The binder covers a largely basic surface of the ribonuclease P protein component from Candidatus Firestonebacteria. Hydrophobic side chains from a helix and neighboring strands form a patch bordered by lysines and arginines.

Target sequence: MIDSLTSNEVKKLFEKGKRIRGRDISLIIGESGSGHFRFAVLPAKVKPAVKRNAVRRAVREAVRNLREELPKKKTAAIITSEKILKKSKEEILSIVKKMFTESGLL

Starting binder, a 92-residue miniprotein: MKDIIEFKNGDKLLLRYDEDSDLAYVYYQPAGGKKFTKSIRIDMSSISTVAQAADKVMSFLKKLGSSLDRDAEQNAYAFFFEVQERRERRLQ

This is the structural model for those sequences.
């Protein structure tokens, strides 16, 4: 599992990826050639850099807890806001797991 | 719709979308500046992908000698993703 995407991978996702909209997070799903699940967390409307990084850390932790179940041939962009920081670690994991299940990643 | 992004060095990027005109605006304020003084305008009717809009923001920052990084690029993608979602809803 790799928790970053290159600029070219992000571009491909936003050009050709499958978009899934959720209440708390949105996903864009594409293909990976690296043999690992690859993803990036994209904070939306989060002004200070410290909070953008906090959002990234919180969501990355949730995805990391699912690593054994994740497909090795997929990439994802996970779009969310600072409102995710109001939720517990357990709530964030539940949200991510639900969205990944609904999108076919799990 | 408006998004202000502060970078660690104190620079600021302002992204704004005006639904009535279908125009997005990009403003830049270097650290220590008083107001956003440089801008570009993006006609959202003239682009077909979120990536095209993000590329315009990154080109603008490059011309200004601003540090290009993944944080700026990712924020632009997130902003224009939401803009396109709103535009698509209006067209239904």
């Amino acid at each position: 599992m790799i928790d970053s995407l290159t600029s070219n991978e992000v571009k491909k996702l936003f050009e050709k990826g499958k978009r899934i909209r959720g209440r708390d997070i949105s996903l864009i799903i594409g293909e990976s050639g690296s043999g690992h699940f690859r993803f990036a967390v994209l904070p939306a409307k989060v002004k200070p850099a410290v909070k953008r990084n906090a959002v990234r850390r919180a969501v990355r932790e949730a995805v990391r807890n699912l690593r054994e179940e994740l497909p090795k041939k997929k990439t994802a962009a996970i779009i969310t806001s600072e409102k995710i920081l109001k939720k517990s670690k357990e709530e964030i994991l539940s949200i991510v797991k639900k969205m990944f299940t609904e999108s076919g990643l799990l | 719709m408006k998004d202000i992004i502060e970078f660690k060095n104190g620079d600021k990027l302002l992204l704004r979308y005006d639904e009535d005109s279908d125009l997005a605006y990009v403003y830049y304020q270097p650290a220590g500046g008083k107001k956003f003084t440089k801008s570009i305008r993006i006609d959202m009717s003239s682009i077909s992908t979120v990536a095209q809009a993000a590329d315009k923001v990154m080109s603008f920052l490059k011309k200004l000698g601003s540090s290009l990084d993944r944080d700026a690029e990712q924020n632009a993608y997130a902003f224009f993703f939401e803009v396109q979602e709103r535009r698509e809803r209006r067209l239904q």

The binder's second helix runs across this patch, its first helix meets target K11 and F14, and its first strand lies beside the target loop bearing K45 and K47. All structures and binding effects described here are computed, and none was measured. Each design mutates the current lead, initially the starting binder, and is compared with it.

## Design 1: F7H

Binder F7, in the first strand, only grazes target R52. With histidine there, predicted binding is essentially unchanged, and the lead stays. H7 finds no lasting partner, suggesting that the phenylalanine contributes little to the interface.

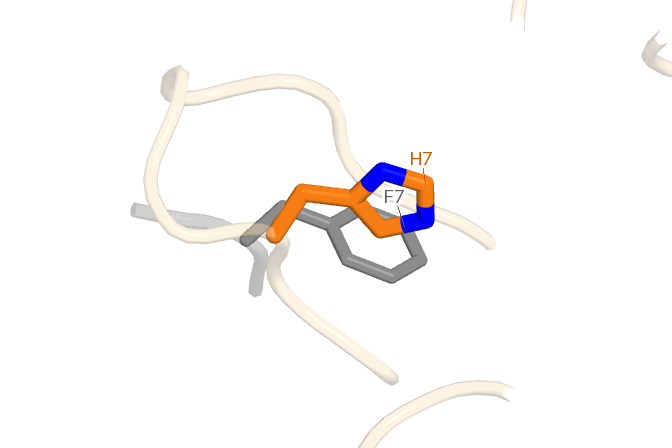
F7H, with the old binder overlaid on the new pose and no target residue near enough to draw; close-ups show old side chains in gray, new ones in orange and target residues in blue. The close-ups each come from a single predicted structure, whose polar contacts are dashed; the description keeps to bonds found in a majority of the models.

## Design 2: E73R

In the second helix, binder E73 rests against target S7 and hydrogen-bonds to it. The arginine variant is predicted to bind far more weakly. It cannot be placed reliably on the target, but losing a hydrogen-bond acceptor and adding positive charge near a basic surface are plausible causes.

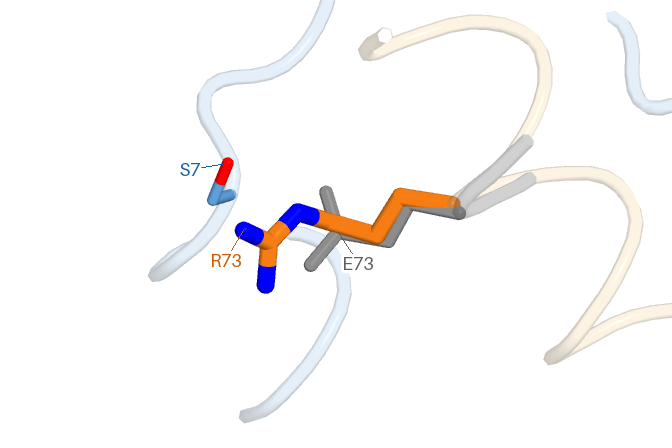
E73R beside target S7.

## Design 3: I5V, E6N, D71Y

Binder I5 brushes target K47 and R52, and E6 hydrogen-bonds to both through its backbone. On the second helix, D71 forms salt bridges with target R52 and R56. The combination is computed to be unfavorable. The strand keeps its hydrogen bonds, while Y71 merely leans on R56. The lost salt bridges are a likely cause, though the mutations are not separated.

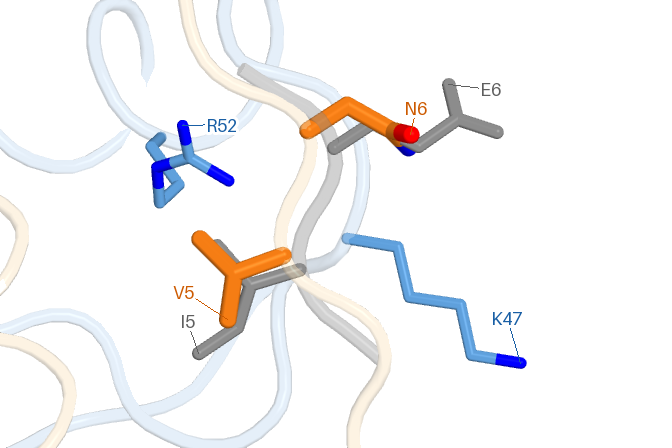
E6N and I5V near target K47 and R52.

## Design 4: K2E, D3N, A51M

Binder K2 skims target K45, D3 lies against it, and A51 in the first helix touches target K11. Predicted binding is much weaker. N3 and M51 retain their partners, E2 has none, and binder E73 eases away from target S7. These modest shifts do not explain so large an effect.

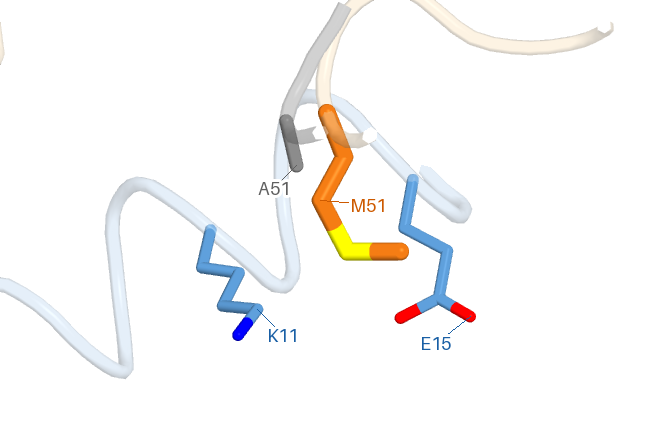
A51M with target K11 and E15.

## Design 5: I4V, V50T, D71I

Binder I4 contacts target K47, V50 sits against target F14, and D71 pairs with target R52 and R56. This set is computed to be strongly unfavorable. No dependable binding arrangement emerges. Removing the carboxylate could be responsible, as could placing a hydroxyl beside F14.

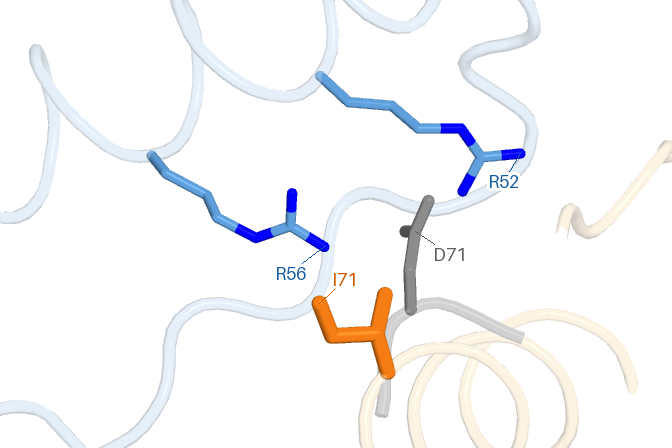
D71I with target R52 and R56.

## Design 6: I4T

Here binder I4, which lies along target K47, changes alone. Threonine makes no appreciable difference to predicted binding and is not adopted. T4 keeps the contact, so this position apparently tolerates a smaller, more polar side chain.

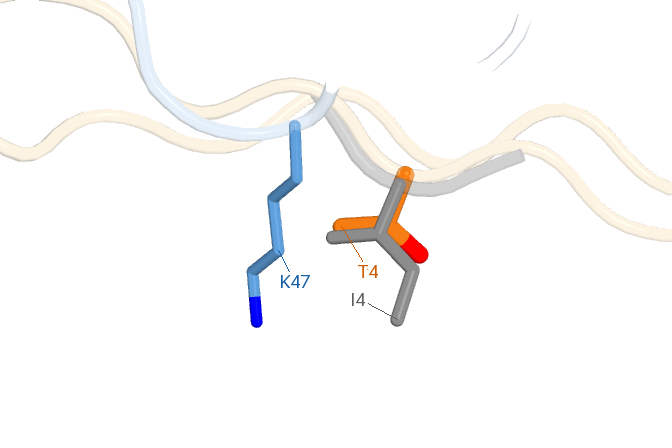
I4T beside target K47.

## Design 7: T49N

Binder T49, in the loop before the first helix, has no consistent target contact. The asparagine variant is predicted to bind more tightly and becomes the current lead.

N49 reaches target E15. Binder A51 gains contact with target F14, N75 with target R52, and D3 forms a salt bridge with target K47, while I4 and E6 lose some of their hold on the target. The benefit may come from this wider resettling as well as from the amide itself.

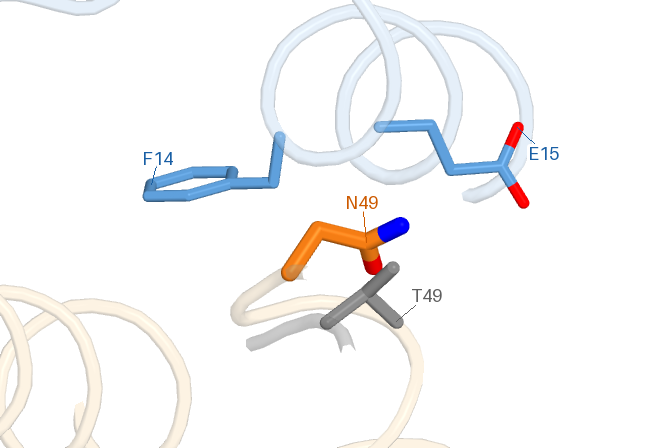
T49N near target F14 and E15.

## Design 8: D3E, R70L, Q74N

Binder D3 now touches target K45 and pairs with K47. In the second helix, R70 grazes target L5, while Q74 lies on target L42 and hydrogen-bonds to R56. Together, the mutations are computed to be unfavorable. E3 loses the salt bridge, L70 remains marginal, and N74 keeps L42 but misses R56, probably because it is shorter. Either lost interaction could contribute.

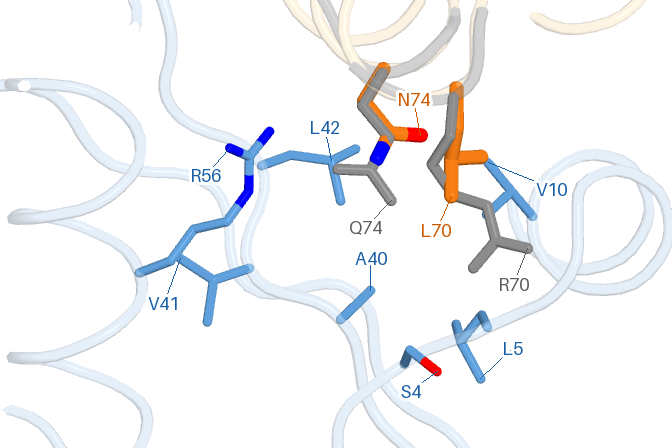
Q74N and R70L among target residues including L5, V10, L42 and R56.

## Design 9: N75R

Binder N75, on the second helix, rests against target R52. Arginine proves roughly neutral for predicted binding, leaving the lead in place. R75 preserves the contact but brings like charges together, and binder D3 loses its partners. Packing by the long side chain may offset these costs.

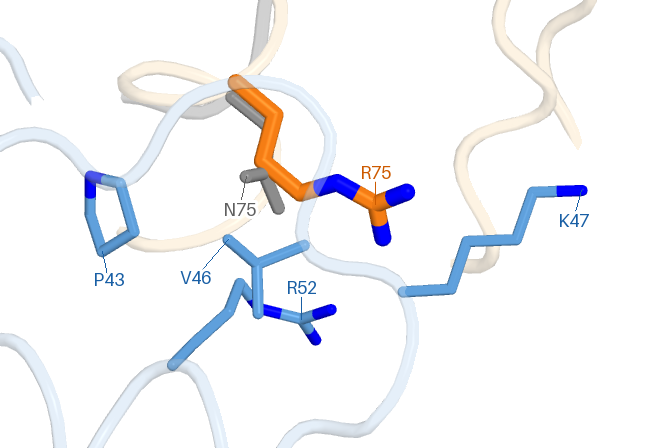
N75R with target P43, V46, K47 and R52.

## Design 10: A78T

Binder A78, midway along the second helix, touches target A44. The threonine variant is predicted to bind about as well as the lead and is not retained. T78 also reaches target L42, but binder D3 and N75 each give up contact. There seems to be room for threonine, with no net reward.

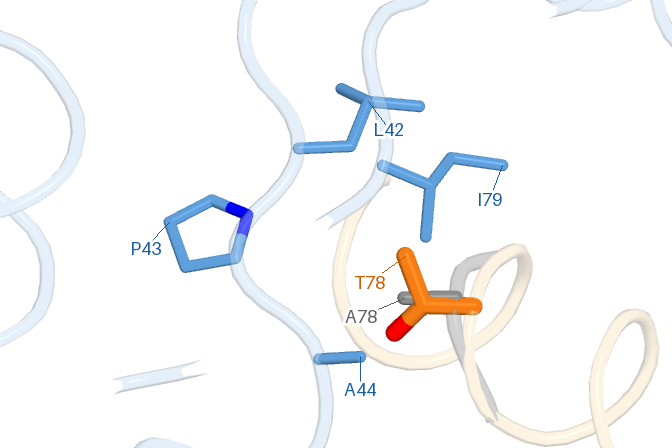
A78T with target L42, P43, A44 and I79.

## Design 11: D3H, D71W, F81A

Binder D3 and D71 form salt bridges with the target, while F81, in the second helix, nestles among target F14, R19, S26, I28 and I79. The design is predicted to bind much more weakly. Its position on the target is uncertain, plausibly because charge pairing and hydrophobic packing are removed at once.

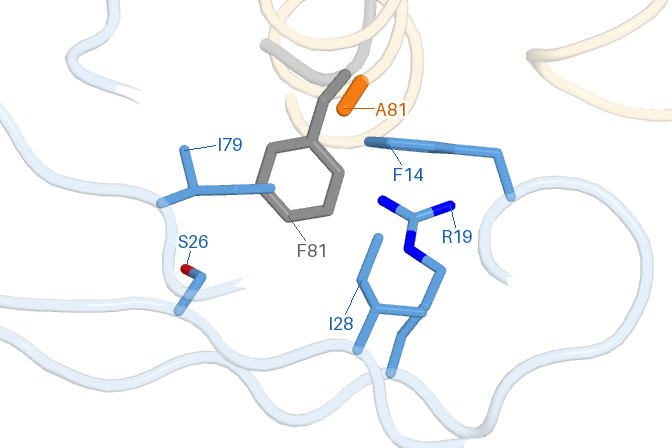
F81A amid target F14, R19, S26, I28 and I79.

## Design 12: D3S

Binder D3, the partner of target K45 and K47, is now mutated alone. The change is computed to be unfavorable. S3 only skims K45 and loses the K47 salt bridge, and binder N75 leaves target R52. An acidic residue may suit this lysine-bearing loop better than a small neutral one.

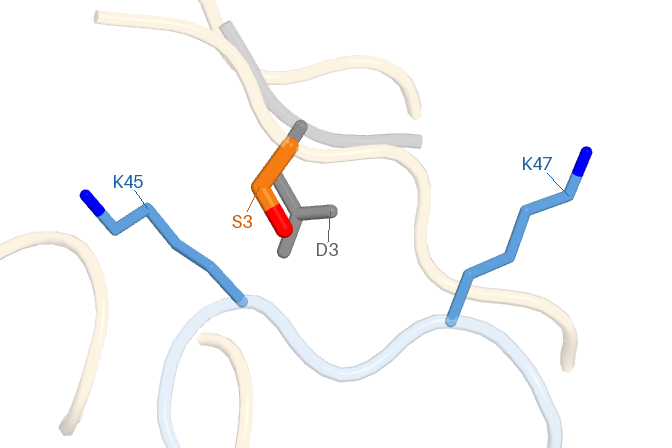
D3S near target K45 and K47.

## Design 13: F81Q

Binder F81 occupies the site lined by target F14, I28 and I79, with R19 and S26 alongside. Glutamine here yields far weaker predicted binding. Q81 retains F14 and I79 but reaches none of the others. A flexible polar amide probably cannot replace the broad nonpolar face of the ring.

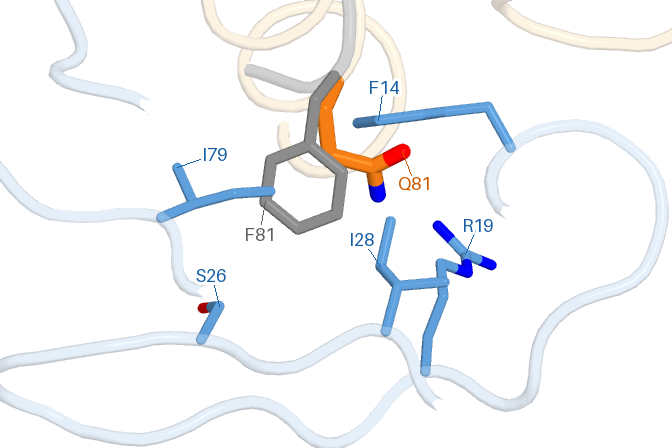
F81Q with target F14, R19, S26, I28 and I79.

## Design 14: K2P

Binder K2, at the start of the first strand, makes glancing contact with target K45. With proline, the binder is predicted to bind more weakly. P2 has no steady partner, and although binder E6 gains backbone hydrogen bonds, the D3, A51 and N75 contacts acquired with T49N disappear. Proline's constrained backbone may reposition the strand.

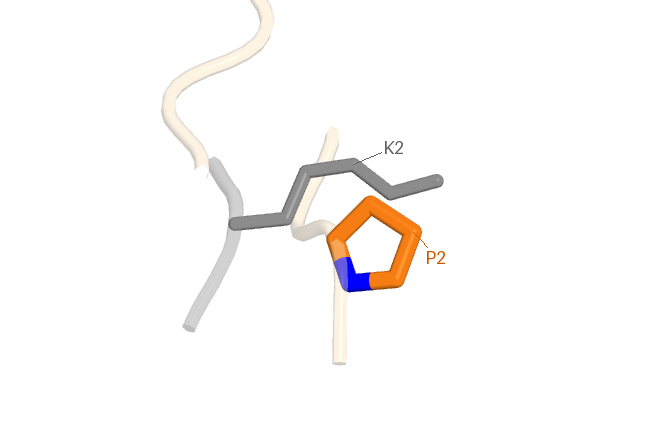
K2P, with no target residue near enough to draw.

## Design 15: E73A, N75E, E88R

Along the binder's second helix, E73 hydrogen-bonds to target S7, N75 touches target R52, and E88 pairs with target R19. The computed effect is strongly unfavorable. E75 forms salt bridges with target K47 and R52, but A73 and R88 are left without partners, and binder D71 and E85 lose their bridges to R52 and R19, respectively. The new pairing apparently cannot compensate.

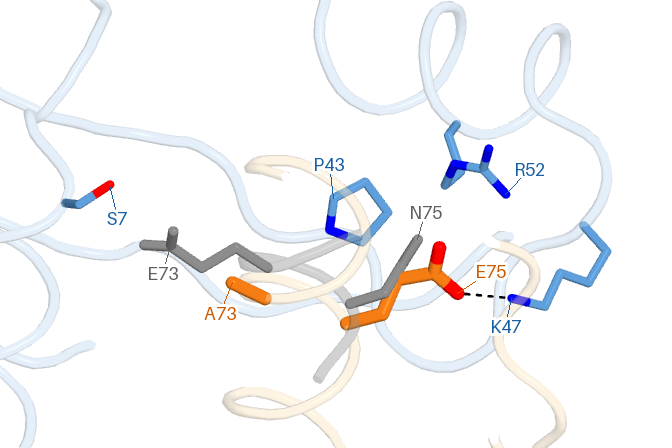
N75E and E73A with target S7, P43, K47 and R52.

## Design 16: N49H, R70K, Q74N

Binder N49 contacts target E15, R70 brushes target L5, and Q74 engages target L42 and R56. Predicted binding weakens sharply. H49 still meets E15 and K70 hydrogen-bonds to the L5 backbone, but N74 again misses R56, and binder D3 loses target K47. The recurrence makes Q74N a suspect without isolating it.

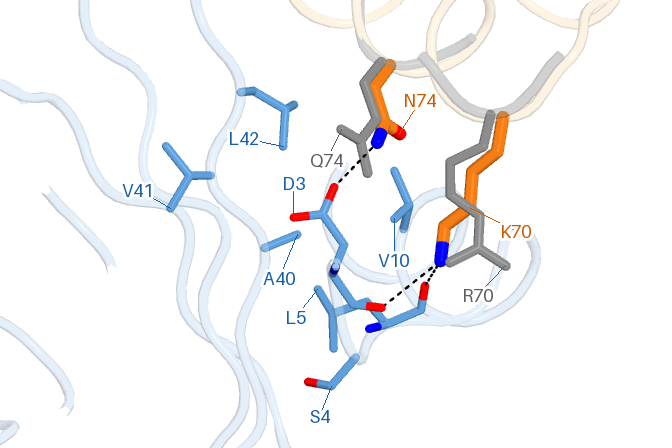
Q74N and R70K among target residues including L5, V10 and L42.

## Design 17: D3E, A78T, E82L

Binder D3 engages target K45 and K47, A78 touches target A44, and E82, a helical turn further on, grazes target A44 and I79. This design is predicted to bind more tightly, and all three mutations enter the current lead.

L82 settles against target A44 and K45, T78 spans L42 and A44, and E3 gives up the K47 salt bridge. Added nonpolar packing is a reasonable explanation. A78T alone was neutral, but the contributions of E82L, D3E and their combination with it cannot be separated.

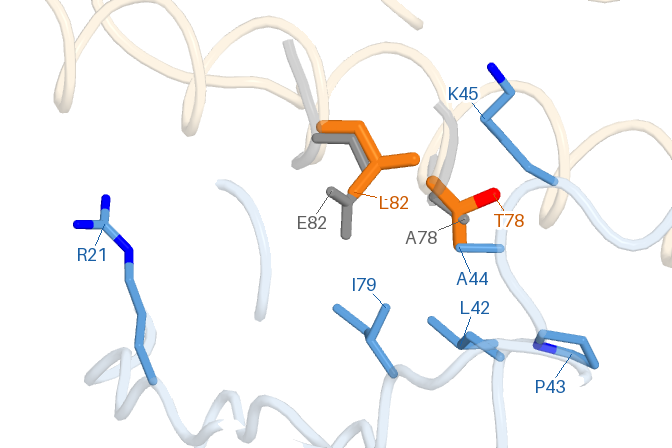
A78T and E82L with target residues including L42, A44, K45 and I79.

## Design 18: R41E, N75R, R89E

Binder R41, in the fourth strand, and R89, near the end of the second helix, lack steady target contacts, while N75 touches target R52. The combination is computed to be unfavorable. E41 remains unengaged, E89 pairs with target R21, and R75 places its charge beside R52. Binder Q74 loses its hydrogen bond to target R56 and T78 leaves L42, which may outweigh the new salt bridge.

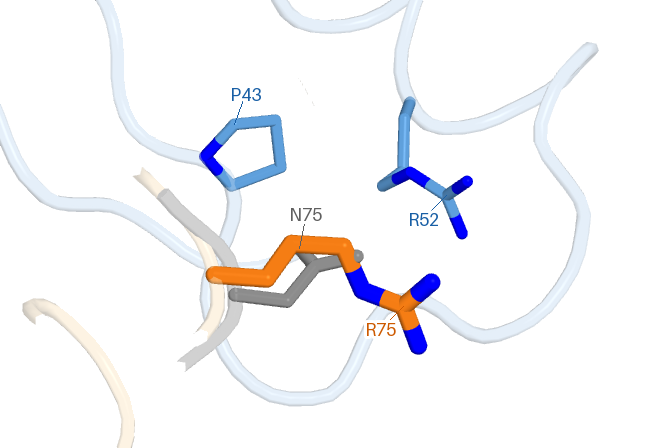
N75R with target P43 and R52.

## What the target wants

Design 17 is the best overall, carrying D3E, T49N, A78T and E82L. It has a confidently modelled interface and is predicted to bind far more tightly than the starting binder.

Final sequence: MKEIIEFKNGDKLLLRYDEDSDLAYVYYQPAGGKKFTKSIRIDMSSISNVAQAADKVMSFLKKLGSSLDRDAEQNAYTFFFLVQERRERRLQ

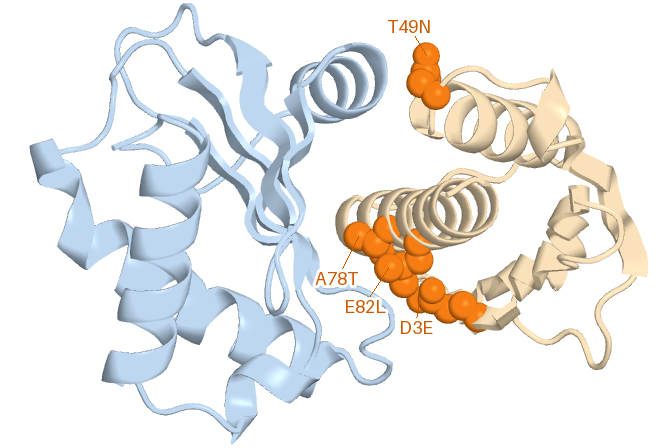
The final complex, with the target pale blue, the binder pale orange and side chains differing from the start as orange spheres.

The predictions favor a hydrophobic center carried mainly by the binder's second helix. Aromatic F81 has the clearest support, against target F14, I28 and I79. Binder Y77 and V50 also cover F14, and T78 with L82 extends the packing toward target L42, A44 and K45.

Around this center, the predictions favor acidic and hydrogen-bonding side chains: binder E73 for target S7, D71 for R52 and R56, Q74 with the length to reach R56, and E85 and E88 for R19 and R21. Evidence for D71, Q74 and E88 comes only from combined mutations, and E85 is never varied. Asparagine is preferred to threonine at binder position 49, beside target E15.

Binder positions 4, 7 and 75 tolerate the single substitutions tried. The predictions argue against a small or polar residue at 81, arginine at 73, serine at 3 and proline at 2, and against adding a peripheral salt bridge at the expense of established contacts.